# Side-chain replacements in a nanobody against a bacterial microcompartment protein

The target is a bacterial microcompartment domain-containing protein from Clostridia.

Target sequence: MSYGAYGLVEVLGEANAVLVTDRMLKAADVEYVTQDTKCGGHALIFIGGSISAVTAAVESVKENPPCKVFQSAVISNPSQEMTDIVEMFRNR

Starting nanobody, numbered sequentially along the chain: EVQLVESGGGLVQPGRSLTLSCAASGFTVSTKILGWYRQAPGKQRELVAAIYKTVAAYADSVKGRFTISRDNAKNSIYLQMNSLRPEDTALYYCAANDLDREVTYWGQGTQVTVSS

In silico complex, binder last:
Amino acid sequence: MSYGAYGLVEVLGEANAVLVTDRMLKAADVEYVTQDTKCGGHALIFIGGSISAVTAAVESVKENPPCKVFQSAVISNPSQEMTDIVEMFRNR
Amino acid sequence: EVQLVESGGGLVQPGRSLTLSCAASGFTVSTKILGWYRQAPGKQRELVAAIYKTVAAYADSVKGRFTISRDNAKNSIYLQMNSLRPEDTALYYCAANDLDREVTYWGQGTQVTVSS
């Protein structure tokens, strides 16, 4: 898949990952791409969409966070190399 | 100035192991999405392994044999290559990707040759 941007959000635990993912999916027209959650550890959630949609989704959890957010980023106009990495994470 | 310098390549027999190292300067590895790529003669460069925070992933061809790791104190990235095969012969590059820019930083590469 090719997106205008990826969004990344890091939270603690699966329950918080569900809350943040739900918030982002409701806030903008973005797709869930993948996440990694270790039992009892941090979850890294990736979303994809247009630059504006991903920005809005990430901002929705930064401005009024449903839980502690450890990291957030918007990767605009991702390079092919970045896209390959995120897709490798998705298919692992 | 951002620099990535690979080392640890060489000529080895099939079934043996090598550890590649990549020393980073000018940025902190813990803040980047990091990868090892390889390019065999006449082939396109391919992503072999990637790591961000605690998440690591591998190409199917190396899964179970290769391990990517990061040492934040040494600002370095490693690729442990076990059970090497002739098809692993390639020039290996480390790469770092910014989270907030469309930039990939590359090393110059280190040659790995697996042959009897």
């Amino acid at each position: 898949m090719s997106y205008g941007a990826y969004g990344l959000v890091e939270v603690l635990g699966e329950a918080n990952a569900v809350l943040v993912t739900d918030r982002m999916l409701k806030a903008a027209d973005v797709e869930y791409v993948t996440q990694d959650t270790k039992c009892g550890g941090h979850a890294l959630i990736f979303i994809g969409g247009s630059i504006s949609a991903v920005t809005a989704a990430v901002e929705s959890v930064k401005e009024n966070p449903p839980c502690k957010v450890f990291q957030s980023a918007v990767i605009s106009n991702p390079s092919q190399e970045m896209t390959d990495i995120v897709e490798m994470f998705r298919n692992r | 100035e951002v620099q990535l310098v690979e080392s640890g390549g060489g000529l080895v027999q099939p079934g043996r192991s090598l550890t590649l190292s990549c020393a980073a300067s000018g940025f902190t590895v813990s803040t980047k999405i990091l990868g090892w790529y390889r390019q065999a003669p006449g082939k396109q460069r391919e992503l072999v392994a990637a790591i961000y925070k605690t998440v690591a992933a591998y190409a199917d061809s190396v899964k179970g044999r290769f391990t990517i790791s990061r040492d934040n104190a040494k600002n370095s990235i490693y690729l442990q290559m076990n059970s090497l095969r002739p098809e692993d012969t390639a020039l290996y590059y480390c790469a770092a990707n910014d989270l907030d820019r469309e930039v990939t930083y590359w090393g110059q590469g280190t040659q790995v040759t697996v042959s009897s």

Every structure and binding effect described here is computed rather than measured.

1. What does glycine in place of Leu99, in the nanobody's CDR3 loop, do? The modelled interaction gets weaker, so the starting design remains the baseline. Leu99 rests against Ile75 on a target strand, whereas the mutant cannot be placed reliably on the target. Glycine probably costs a hydrophobic contact and may also loosen the loop.

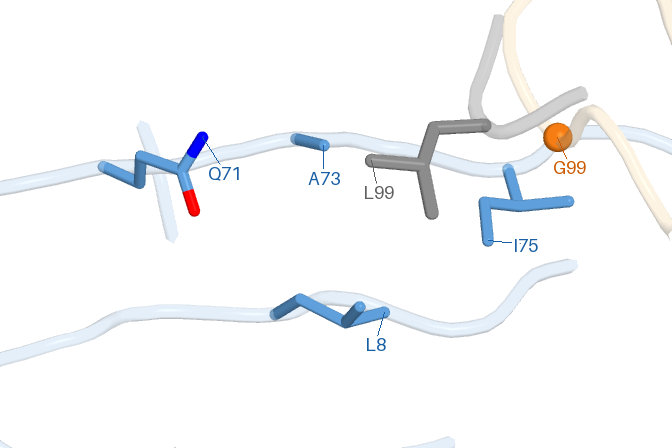
Glycine (orange) in place of Leu99 (gray), with target residues Leu8, Gln71, Ala73 and Ile75 in blue. In every panel, a dashed line is a polar contact in that particular model; the text counts only contacts that most of the models share.

2. How does leucine fare in place of Tyr52, in CDR2? Predicted binding is about the same, and the baseline keeps tyrosine. The ring touches the target's Leu8, Leu44 and Phe89. Leucine retains Phe89 and trades the others for Asp36 and Phe46, so the new packing may make up for the old.

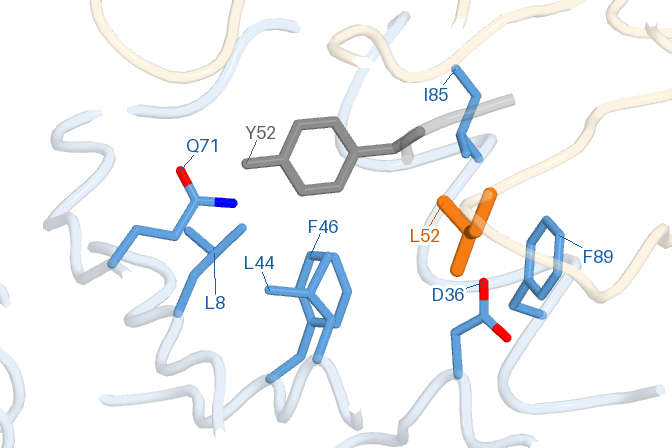
Leucine in place of Tyr52, with target Leu8, Asp36, Leu44, Phe46 and Phe89.

3. What follows from leucine in place of Asn97, in CDR3? The modelled interaction hardly changes, and the replacement is not kept. Asn97 meets Met82 on a target helix, and leucine also reaches Glu81 and Ile85. Elsewhere, the binder's Leu99 gains target Met82 while its Glu102 loses target Asn77. The contacts do not explain why wider coverage of the helix brings no benefit.

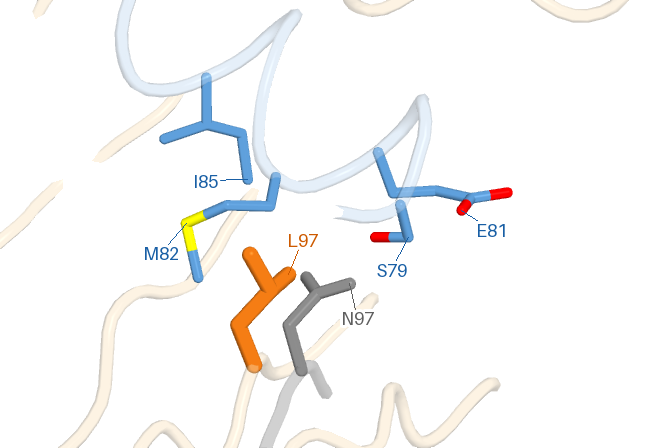
Leucine in place of Asn97, with target Ser79, Glu81, Met82 and Ile85.

4. What about aspartate in place of Leu99, in CDR3? This mutant is expected to be a weaker binder than the baseline, so leucine stays. The contact with target Ile75 gives way to an uncertain binding arrangement. A carboxylate is costly to bury against a hydrocarbon side chain, and together with the glycine result this suggests that the position needs nonpolar bulk.

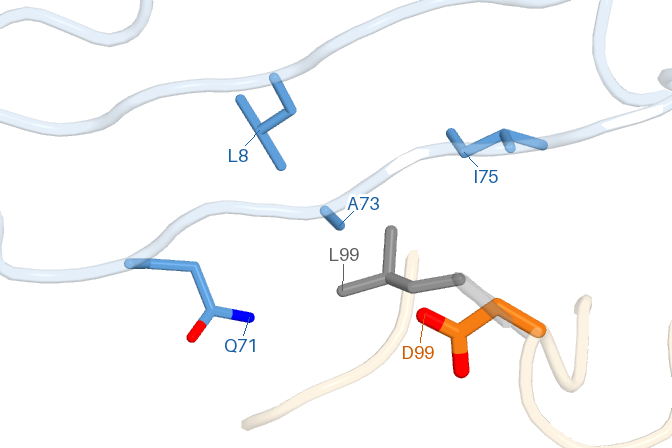
Aspartate in place of Leu99, overlaid on the baseline pose, with target Leu8, Gln71, Ala73 and Ile75.

5. How does the design respond to valine in place of Ala57, in CDR2? The modelled interaction weakens, and alanine is retained. Its methyl group sits against the target's Met88, Phe89 and Arg92, where the helix gives way to a loop. The mutant yields no dependable complex, perhaps because a branched side chain does not fit such a close approach.

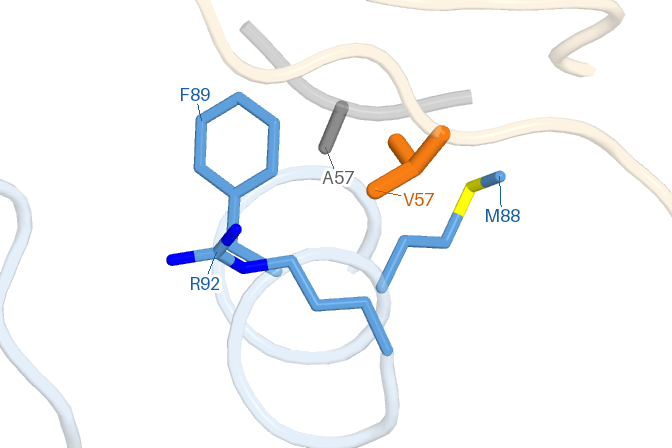
Valine in place of Ala57, with target Met88, Phe89 and Arg92.

6. What is the effect of lysine in place of Val55, also in CDR2? A weaker binder is expected, and the baseline stands. Val55 lies against the target's Asp36, Leu44 and Phe89. Lysine could in principle pair with the aspartate, but no trustworthy arrangement emerges. The hydrophobic neighbors probably suit a compact nonpolar group better than a long, charged one.

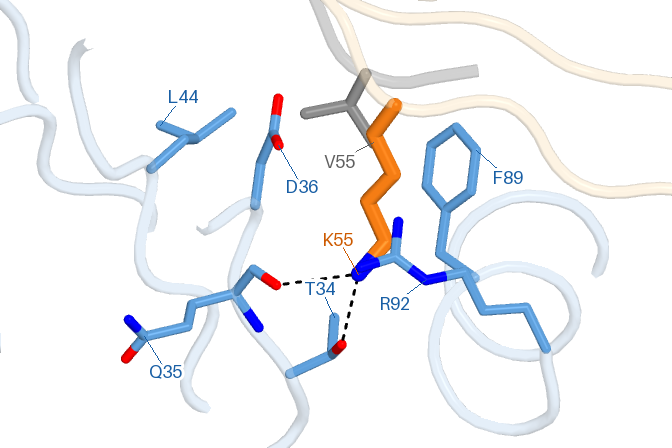
Lysine in place of Val55, with target Asp36, Leu44, Phe89 and Arg92.

7. What happens with leucine in place of Ala57, in CDR2? The modelled interaction gets weaker, and the mutant is set aside. Alanine fits beside target Met88, Phe89 and Arg92, but with leucine the nanobody's placement is unresolved. Leucine branches farther from the backbone than valine does, so size is a likelier problem than branching alone.

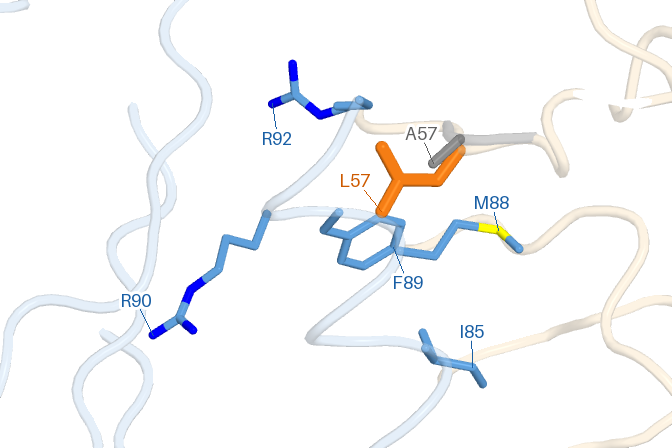
Leucine in place of Ala57, overlaid on the baseline pose, with target Ile85, Met88, Phe89 and Arg92.

8. What does phenylalanine in place of Thr104, in CDR3, do? The modelled interaction gets stronger, and this mutant becomes the baseline. Threonine touches only Glu81 of the target helix, while the ring extends across Met82 and Ile85 too. The binder's framework Tyr37 also gains contact with Ile85. Covering this hydrophobic face of the helix plausibly accounts for the gain.

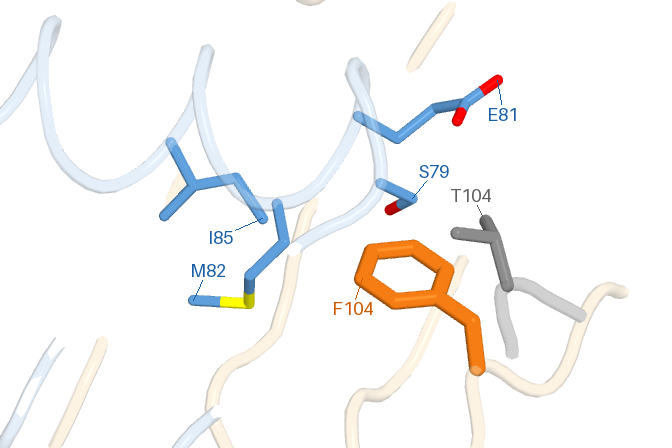
Phenylalanine in place of Thr104, with target Ser79, Glu81, Met82 and Ile85.

9. How does leucine fare in place of Ala50, in CDR2? The mutant is expected to be a weaker binder and is not carried forward. Alanine contacts target Ile85 and Phe89. Leucine adds Met88, but the nanobody shifts, and its Ile33, Tyr52 and Thr54 lose target Met82, Leu8 and Lys38, respectively. The extra bulk seems to displace the binder at a cost that new CDR3 contacts do not repay.

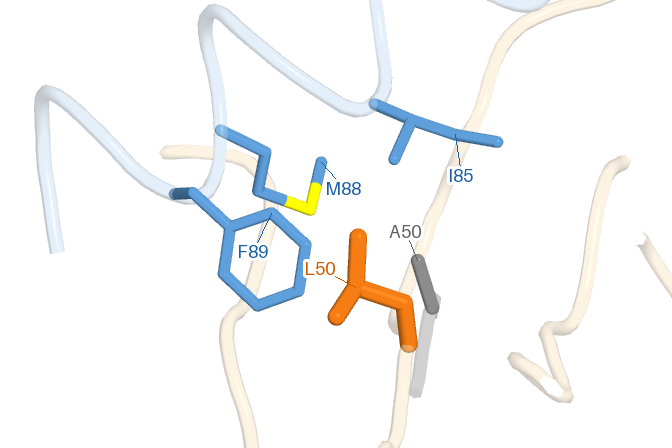
Leucine in place of Ala50, with target Ile85, Met88 and Phe89.

10. With Phe104 in the binder, what comes of lysine in place of Val55? The modelled interaction is again weaker, so valine stays. In this baseline it contacts target Asp36, Leu44, Phe89 and Arg92, whereas lysine only grazes Phe89. Lysine appears to give up valine's packing without earning a salt bridge to Asp36.

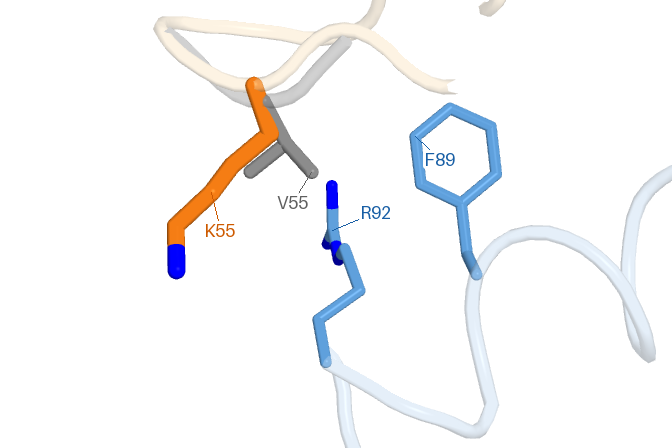
Lysine in place of Val55, with the baseline overlaid on the mutant pose beside target Phe89 and Arg92.

11. What about leucine in place of Lys53, in CDR2? Predicted binding weakens, and the baseline keeps lysine. Lys53 forms a salt bridge with target Glu10 and leans on Leu44, while leucine touches only the target's Lys38. Losing both the charge pair and that packing is the likely cause.

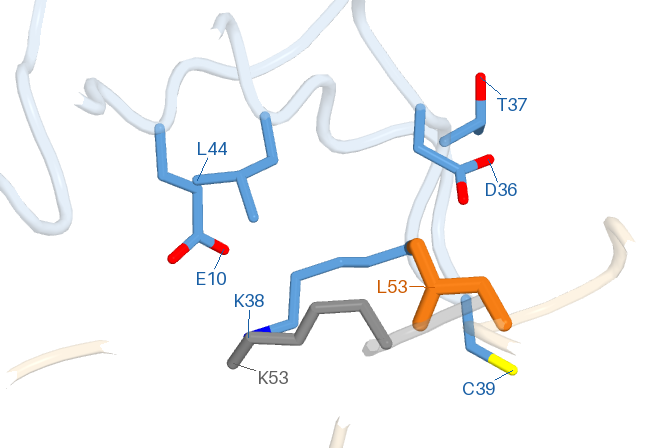
Leucine in place of Lys53, with target Glu10, Lys38 and Leu44.

12. What follows from asparagine in place of Tyr52, in CDR2? The mutant is expected to bind about as well as the baseline, which is retained. Asparagine gives up target Leu8 and Leu44, keeps Phe89 and hydrogen-bonds to Asp36. The nanobody shifts, and its Lys53 exchanges the Glu10 salt bridge for contacts with target Lys38 and Cys39. Other interactions can apparently compensate for that bridge.

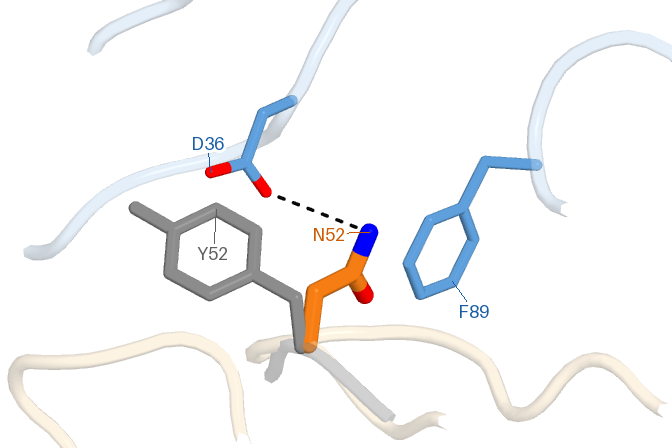
Asparagine in place of Tyr52, with the baseline overlaid on the mutant pose beside target Asp36 and Phe89.

13. How does the design respond to leucine in place of Phe104, in CDR3? The modelled interaction gets far weaker, and phenylalanine remains. The ring spans target Glu81, Met82 and Ile85, but the leucine mutant has no reliable placement. Hydrophobicity alone seems insufficient, and a flat shape may matter. The contacts do not explain why threonine supports a defined complex when leucine does not.

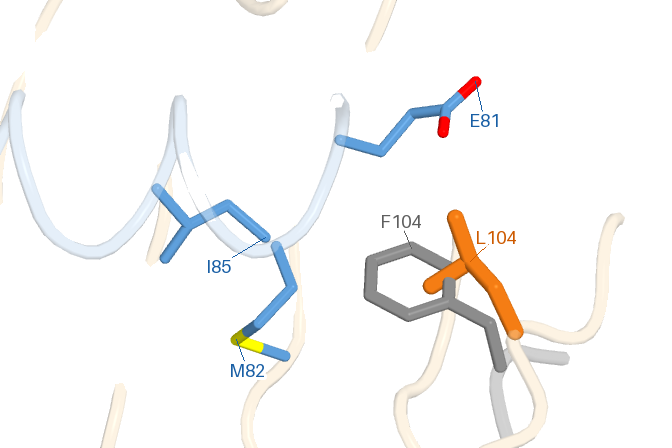
Leucine in place of Phe104, with target Glu81, Met82 and Ile85.

14. What is the effect of tryptophan in place of Thr54, in CDR2? This mutant is expected to be a far stronger binder and becomes the baseline, with Phe104 retained. Threonine reaches only target Lys38. Tryptophan keeps that contact, spreads over Glu10, Asp36, His42, Ala43 and Leu44 on the target strands, and hydrogen-bonds to Asp36. Its broad ring and polar NH group probably suit this mix of charged and nonpolar surface.

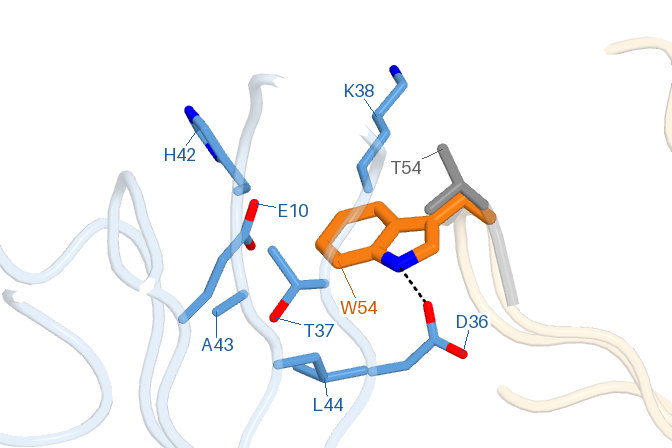
Tryptophan in place of Thr54, with target Glu10, Asp36, Lys38, His42, Ala43 and Leu44.

15. With Trp54 and Phe104 in the binder, what does leucine in place of Ala57 do? The modelled interaction becomes far weaker, so alanine stays. Leucine touches the same target residues, Met88, Phe89 and Arg92. However, the binder's Ala50 and Tyr52 both lose Phe89, and its Val55 loses Arg92. The larger side chain seems to prop CDR2 away from the helix, consistent with the earlier replacements here.

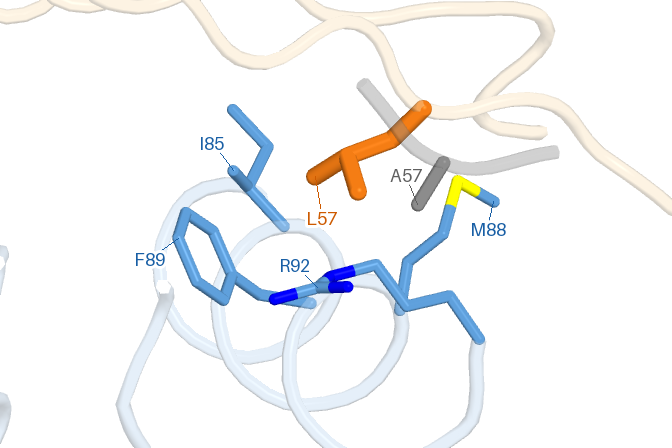
Leucine in place of Ala57, with target Ile85, Met88, Phe89 and Arg92.

16. What happens with tyrosine in place of Asn97, in CDR3? A far stronger binder is expected, and the replacement is kept. Tyrosine preserves the contact with Met82 on the target helix and reaches Ile75 on a strand, while the binder's Glu102 gains hydrogen bonding to target Ser76. Leucine here, in an earlier baseline, touches only the helix and changes little, so bridging helix and strand may be what counts.

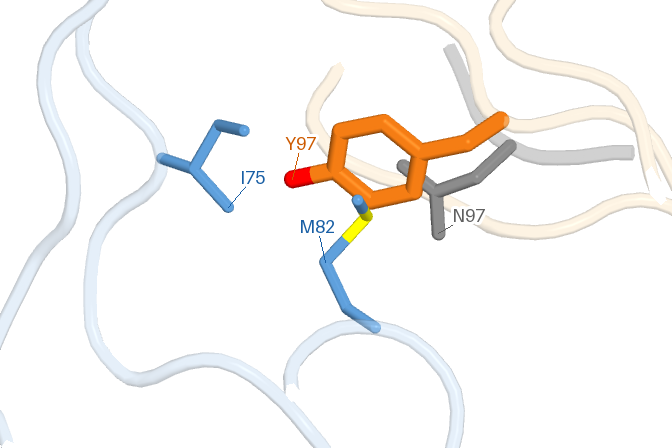
Tyrosine in place of Asn97, with target Ile75 and Met82.

The best design overall carries tryptophan in place of Thr54, tyrosine in place of Asn97 and phenylalanine in place of Thr104. It is expected to be a far stronger binder than the starting nanobody, and its interface is predicted with confidence.

Final sequence: EVQLVESGGGLVQPGRSLTLSCAASGFTVSTKILGWYRQAPGKQRELVAAIYKWVAAYADSVKGRFTISRDNAKNSIYLQMNSLRPEDTALYYCAAYDLDREVFYWGQGTQVTVSS

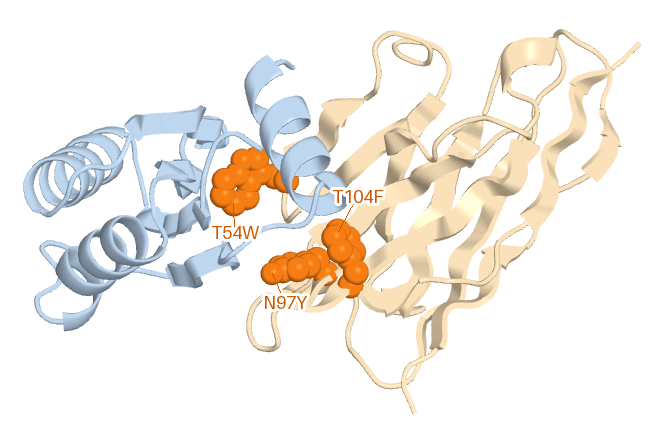
The final complex, with the target pale blue, the binder pale orange and its Trp54, Tyr97 and Phe104 side chains as orange spheres.

The predictions favor a binder that covers both the target helix from Glu81 to Phe89 and the neighboring strands. Aromatic side chains serve well at three binder positions: Phe104 on the helix, Trp54 on the strands around Asp36, and Tyr97 between Met82 and Ile75. The binder's Ile33, Tyr37, Leu47 and Trp106 also line the helix, though no mutant tests them.

Elsewhere on the binder, the predictions favor alanine at 50 and 57, nonpolar side chains at 55 and 99, and lysine at 53 facing target Glu10. Position 52 accepts tyrosine, leucine or asparagine about equally. The changes to avoid are added bulk at 50 or 57, lysine at 55, glycine or aspartate at 99, and leucine at 53 or 104.